Biochemist: The target is the chemotaxis protein CheW from Geobacteraceae: MRVTSRGFIVFAVKGERYGLPLQVVAEVREPSRPVPVPRAPEFLCGAMNSHGRLVAILDLASLLGCRKTTPPGTFLVLDHSTANLALWVDGVEGFATEEGEGGADPPDNDFITRVVQSDRGAFKMLALDNVLKKMEEVFKQ

The starting minibinder is: DLREALRGFSEIIDVMSDAFQEAIEKHGGNLDEEELEEILDEMLDDLPEEFKDFFLAVLAESKEQ

Folding the sequences together gives this model.
């Protein structure tokens, strides 16, 4: 099937709306108390066992340069073929579909690929690859 | 050294996740702590002791999903 619009999961980080393609998110979970990772930077909240896989939990707000996420929040567990990670976000607002692929200029922000107009309003498409790159840069410091 | 060989934080997470998965599969999730530690020593050479404790803690958590 060649379909130009796909489902997205829309979530909040510090009052801003972000989204990811639904296929890269395996699960939305209530937060659990993560196991602390030795020597981890502050954005790495810990790890958990997700269905037999070790999954690291990243405070997305921290990686974006914002204040830490305030509990309870929500964990967005990424599909394991994408990464063995979960993003800790403020909350999930729901699922959305894109409406009218506009040609709006992308924000001047490395963590956003574009602004998506959807049936739930506008949201910032998270540049997941660049978030992971930022994580790696901070980890190596 | 091993960190450079593994390259990047997400690759380290993936290697650790693969080792964790293999340990569970090899023993069906009924490992005692010494057996798990032995497996991790074989798979994750030069792993500091604090990381072994970390893996054991994550494995114990599995009953709480």
């Amino acid at each position: 099937m060649r379909v130009t619009s796909r489902g997205f999961i829309v979530f909040a980080v510090k009052g801003e709306r972000y989204g990811l393609p639904l296929q890269v998110v395996a699960e939305v979970r209530e937060p659990s108390r993560p196991v602390p990772v030795p020597r981890a930077p502050e954005f790495l909240c810990g790890a958990m066992n997700s269905h037999g896989r070790l999954v690291a939990i990243l405070d997305l707000a921290s990686l974006l340069g914002c204040r830490k996420t305030t509990p309870p929040g929500t964990f967005l567990v990424l599909d394991h073929s994408t990464a063995n990670l979960a993003l800790w976000v403020d909350g999930v607002e729901g699922f959305a579909t894109e409406e009218g692929e506009g040609g709006a200029d992308p924000p001047d922000n490395d963590f956003i690929t574009r602004v998506v107009q959807s049936d739930r309003g506008a949201f910032k498409m998270l540049a997941l690859d660049n978030v992971l790159k930022k994580m790696e840069e901070v980890f190596k410091q | 050294d091993l960190r450079e060989a593994l390259r990047g934080f997400s690759e380290i997470i993936d290697v650790m996740s693969d080792a964790f998965q293999e340990a569970i599969e090899k023993h069906g999730g009924n490992l005692d702590e010494e057996e798990l530690e032995e497996i991790l020593d074989e798979m994750l050479d030069d792993l500091p002791e604090e990381f072994k404790d970390f893996f054991l803690a994550v494995l114990a958590e599995s009953k709480e999903q």

All structures and effects on binding discussed here come from computed models of the complex, not from measurements.

What does the binder mutation F51L do?

Structural biologist: Phe51, in helix 3, rests against the target's Pro38. Leucine is predicted to be damaging, so the starting sequence remains the working design. The mutant has no reliable pose, so I can only suggest that a flat ring suits proline better than a branched chain does.

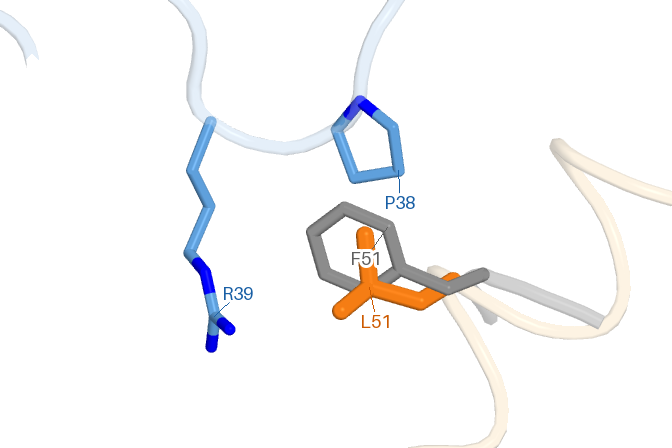
F51L beside target Pro38 and Arg39, with the old side chain gray, the new one orange and target residues blue. Here and below, any dashes link polar atoms that lie close in one sampled model; the text goes by what most predictions agree on, which may be fewer bonds.

Biochemist: What about F9V, in helix 1?

Structural biologist: Phe9 touches target Leu44 and Phe139. Predicted affinity increases with valine, and F9V joins the working design. Val9 contacts target Pro41, Met135 and Phe139, and its backbone hydrogen-bonds to those of Met135 and Glu137. Binder Ser10 also trades its bond to target Glu136 for a backbone bond to Met135. Removing the bulky ring probably lets the two main chains approach.

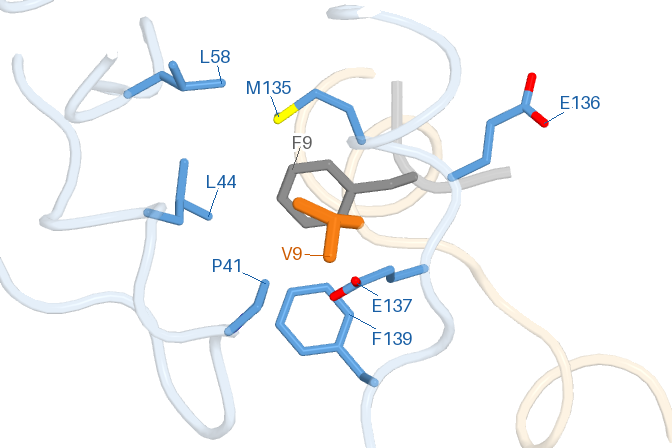
F9V amid target Pro41, Leu44, Met135, Glu137 and Phe139.

Biochemist: And G8S, next door?

Structural biologist: Gly8, in a loop, only grazes the target from Met135 to Phe139. Serine brings a predicted gain and is kept. It lies against target Glu136, while binder Ser10 and Ser17 add hydrogen bonds to target Met135 and Asn84, respectively. Being less flexible than glycine, serine may also steady the entrance to helix 1.

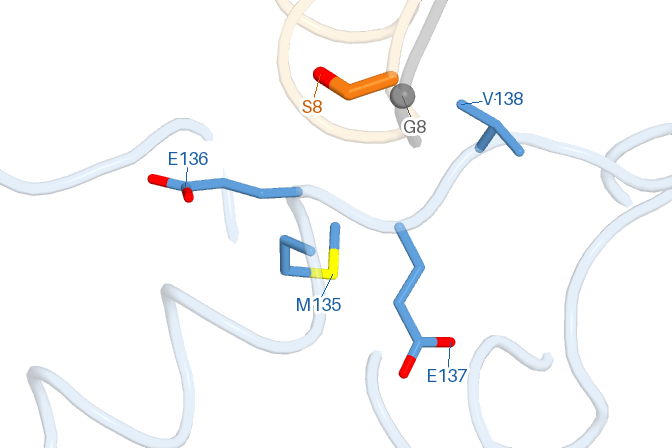
G8S beside target Met135, Glu136, Glu137 and Val138.

Biochemist: How does E4D fare?

Structural biologist: Glu4 is a loop residue with no lasting target contact. Aspartate is predicted to be tolerated, with binding about unchanged, and is not adopted. It finds no steady partner either, which probably explains the indifference, although binder Gln21 loses a hydrogen bond to target Arg53.

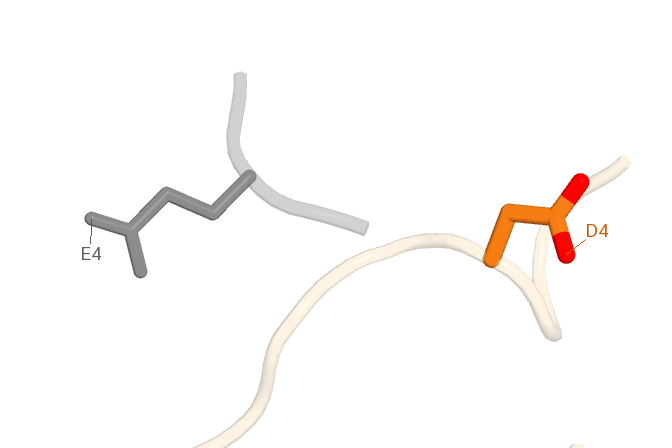
E4D, with the old binder laid onto the new pose and no target residue near enough to draw.

Biochemist: What happens with I12F?

Structural biologist: Ile12, in helix 1, leans on target Phe139. Predicted binding is weaker, so isoleucine stays. The new ring still meets Phe139, but hydrogen bonds from binder Val9, Ser17 and Gln21 to target Met135, Asn84 and Arg53 disappear. The extra bulk may nudge the helix out of position.

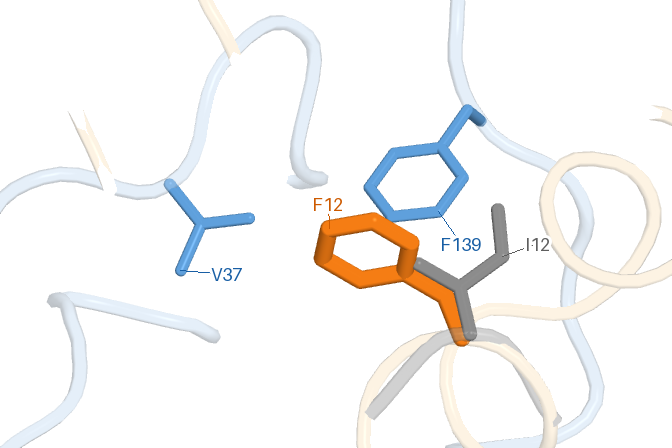
I12F near target Val37 and Phe139.

Biochemist: And V9P?

Structural biologist: Val9 touches target Pro41, Met135 and Phe139, with backbone bonds to Met135 and Glu137. Proline gives a large predicted loss, and valine is retained. Pro9 still reaches Met135 and Phe139, but the Pro41 contact and the backbone bonds are gone. A likely cause is that proline has no amide hydrogen to donate and restricts the main chain's shape.

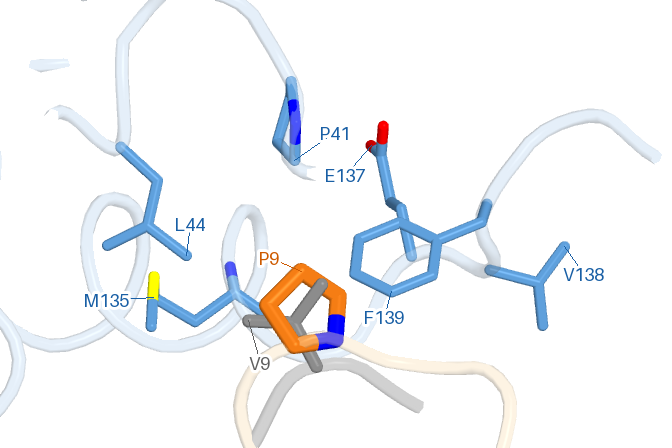
V9P among target Pro41, Met135, Glu137 and Phe139.

Biochemist: What does A57W do in helix 3?

Structural biologist: Ala57 just brushes target Val35. The mutant is predicted to bind far more weakly and is set aside. It cannot be placed with confidence, so contacts offer no explanation, though there may simply be no room for tryptophan.

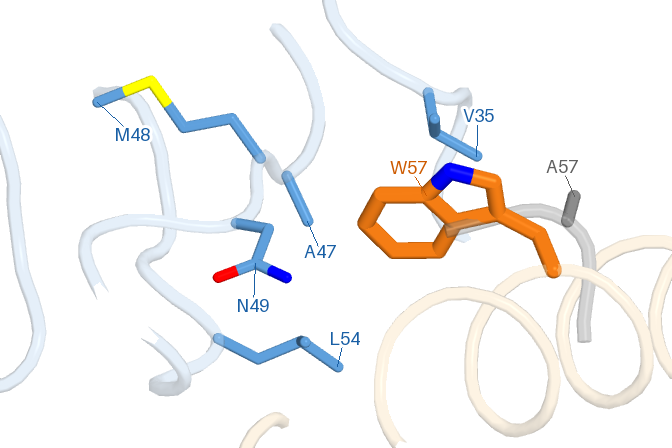
A57W near target Val35, Ala47, Met48, Asn49 and Leu54.

Biochemist: How about D14S?

Structural biologist: Asp14, in helix 1, hydrogen-bonds to target Asn84. Predicted affinity decreases sharply, so aspartate stays. The modelled pose is too uncertain to read. Serine might be too short to reach Asn84, or a poorer acceptor than the carboxylate.

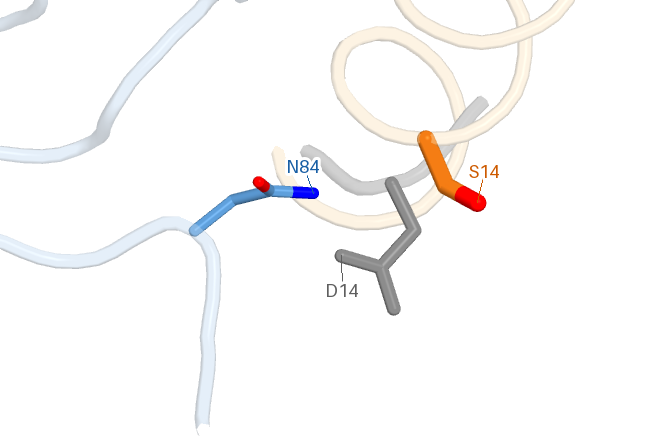
D14S beside target Asn84.

Biochemist: And F20H, further along that helix?

Structural biologist: Phe20 covers target Asn49, Gly52, Arg53 and Leu54. Histidine is predicted to be very damaging and is not carried forward. It hydrogen-bonds to the Gly52 backbone but touches only that residue, and binder Val9 loses its hold on target Pro41 and Met135. The new polar bond apparently cannot replace broad hydrophobic coverage.

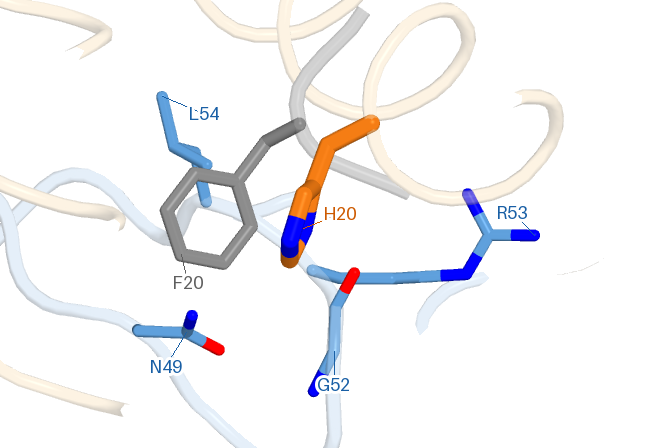
F20H against target Asn49, Gly52, Arg53 and Leu54.

Biochemist: What does F51L do with Ser8 and Val9 in the binder?

Structural biologist: Here Phe51 contacts both Pro38 and Phe139 of the target. Predicted binding is much weaker, and the working design stands. Leu51 keeps only Pro38, and binder Glu50 stops packing against target Arg39. Leucine seems too small to span these two target loops.

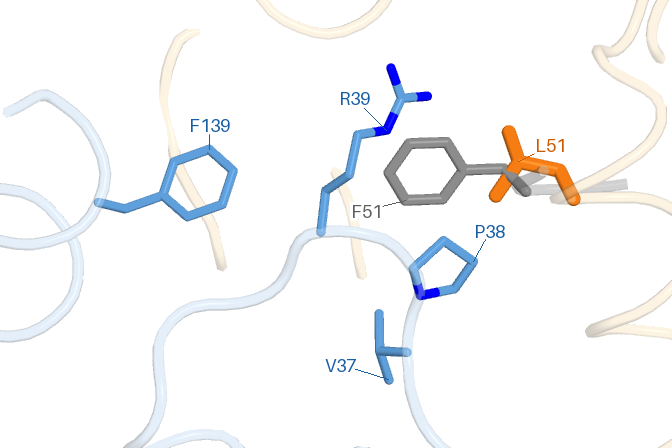
F51L with target Val37, Pro38, Arg39 and Phe139.

Biochemist: What about V9M?

Structural biologist: Val9 sits among target Pro41, Met135 and Phe139, bonded through its backbone to Met135 and Glu137. Methionine is predicted to be advantageous and enters the working design. It preserves all of that and adds packing against target Phe43 and Glu137, although binder Ser17 loses its hydrogen bond to target Asn84. A long, flexible chain can probably fill this hydrophobic site while allowing the backbone pairing that phenylalanine and proline lack.

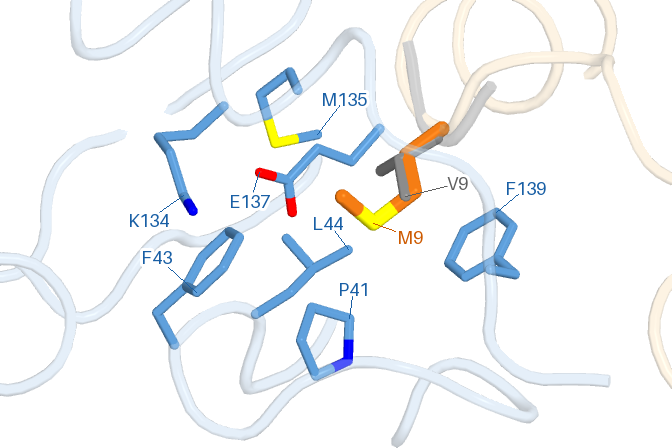
V9M among target Pro41, Phe43, Met135, Glu137 and Phe139.

Biochemist: How does F51Y fare?

Structural biologist: Phe51 still bridges target Pro38 and Phe139. Tyrosine gives a predicted loss, so phenylalanine remains. Tyr51 touches Pro38 and hydrogen-bonds to its backbone, but leaves Phe139. Binder Met9 moves from target Pro41 and Phe43 toward Val37, Ala40 and Leu44, losing its backbone bond to Glu137. Accommodating the hydroxyl seems to disturb the neighboring site.

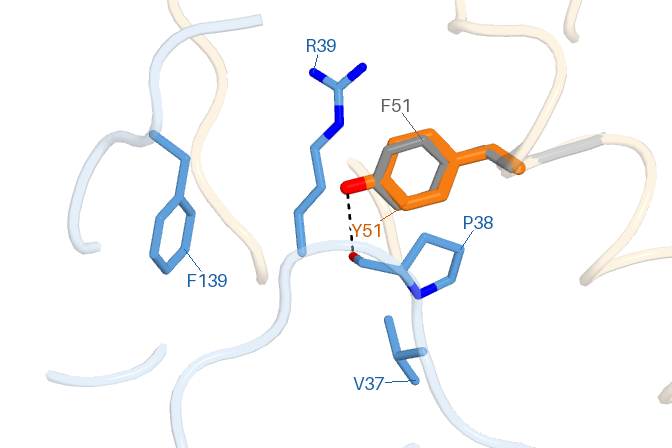
F51Y beside target Val37, Pro38, Arg39 and Phe139.

Biochemist: And S17Y?

Structural biologist: Ser17, in helix 1, nestles against target Leu54 and Asn84 and hydrogen-bonds to the Leu54 backbone. Predicted affinity decreases greatly, and serine is kept. Tyr17 bonds to target Arg53 instead, and the binder shifts, pulling Ser8 off target Glu136 and Met9 off target Pro41 and Phe43. The helix probably lies too close here to admit a large ring.

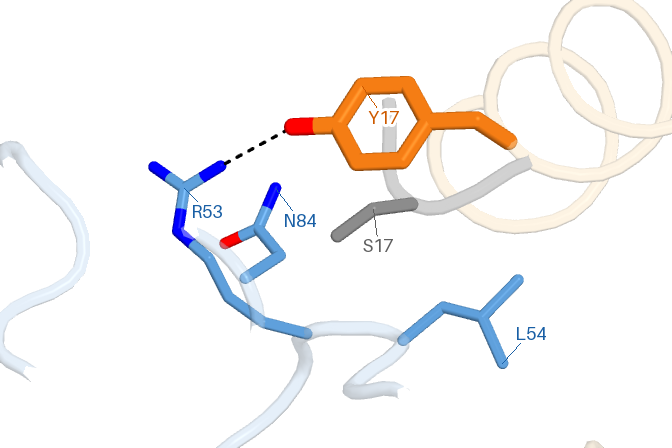
S17Y near target Arg53, Leu54 and Asn84.

Biochemist: What does F51L do now that the binder has Met9?

Structural biologist: Phe51 starts from the same contacts with target Pro38 and Phe139. The predicted loss is large, and the mutation is dropped. No trustworthy pose emerges, but the outcome fits a need for the ring that Met9 does not relieve.

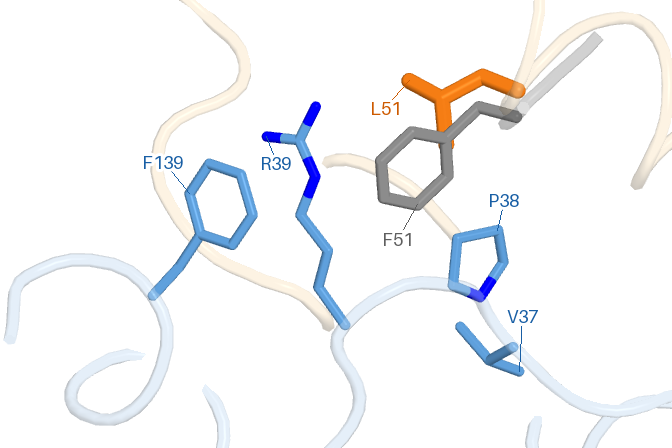
F51L near target Val37, Pro38, Arg39 and Phe139.

Biochemist: What about Q21S together with E50D?

Structural biologist: Gln21, in helix 1, hardly reaches target Gly52 and Arg53 in this working design. Glu50, in helix 3, lies against target Pro38 and Arg39, forming a salt bridge with the latter. The mutant is predicted to bind more tightly, and both mutations are adopted.

Ser21 hydrogen-bonds to the Gly52 backbone, while Asp50 keeps the Pro38 contact and the salt bridge but no longer packs against Arg39. Binder Met9 also reaches target Val138, and binder Ser62 hydrogen-bonds to target Asn49. Shorter side chains may allow a closer fit, but neither mutation can be credited alone.

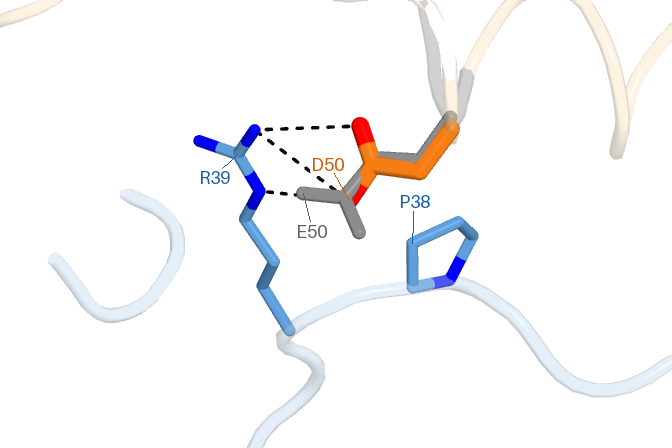
E50D beside target Pro38 and Arg39.

Biochemist: And I24V together with F51Y?

Structural biologist: Ile24, in helix 1, touches target Gly52, and Phe51 now contacts target Pro38, Arg39 and Phe139. Predicted binding is far weaker, so neither mutation is kept. Val24 scarcely reaches Gly52. Tyr51 again gains a bond to the Pro38 backbone and loses Phe139, with binder Met9 displaced as before. Tyrosine probably contributes, given its earlier result, but valine's share cannot be separated.

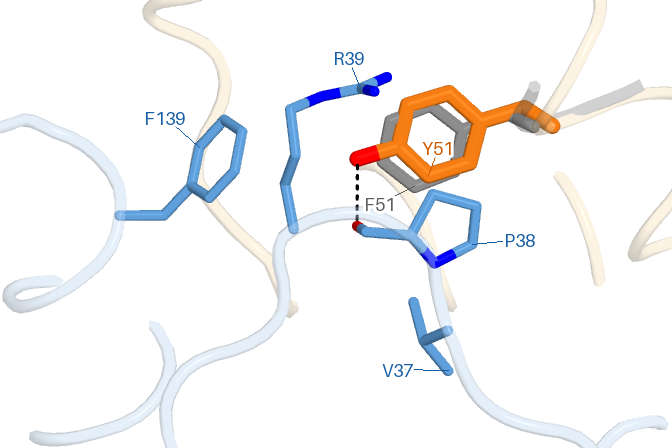
F51Y with target Val37, Pro38, Arg39 and Phe139.

Biochemist: Which design comes out best overall?

Structural biologist: The one carrying G8S, F9M by way of valine, Q21S and E50D. Its interface is modelled with confidence, and its predicted binding is far stronger than the starting design's: DLREALRSMSEIIDVMSDAFSEAIEKHGGNLDEEELEEILDEMLDDLPEDFKDFFLAVLAESKEQ

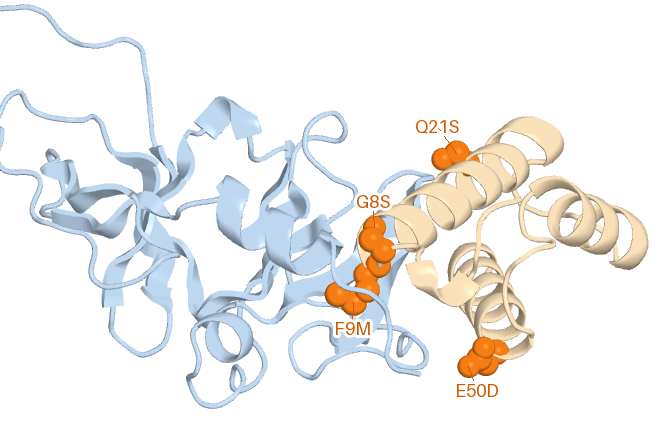
The whole final complex, with the target pale blue, the binder pale orange and side chains that differ from the start as orange spheres.

Biochemist: So what does this target want from a binder?

Structural biologist: The predictions favor a flexible hydrophobic side chain at binder position 9, reaching target Pro41, Phe43 and Phe139 while its backbone pairs with Met135 and Glu137. Serine suits position 8 beside it. Along helix 1, they favor Ile12 against target Phe139, Asp14 bonding to target Asn84, a small Ser17 at the target's Leu54 backbone, and Phe20 covering the patch around target Gly52.

In helix 3, they favor Phe51 bridging target Pro38 and Phe139, with an acid at binder position 50 facing target Arg39. Binder Asp50 and Ser21 are supported as a pair. Binder Phe54 and Val58 cover the hydrophobic surface around target Val35, though no mutant tests them.

The predictions argue against proline at binder position 9, larger aromatic residues at 12, 17 and 57, serine at 14, and leucine at 51. They also disfavor trading hydrophobic coverage for a hydrogen bond, as histidine does at 20 and tyrosine at 51.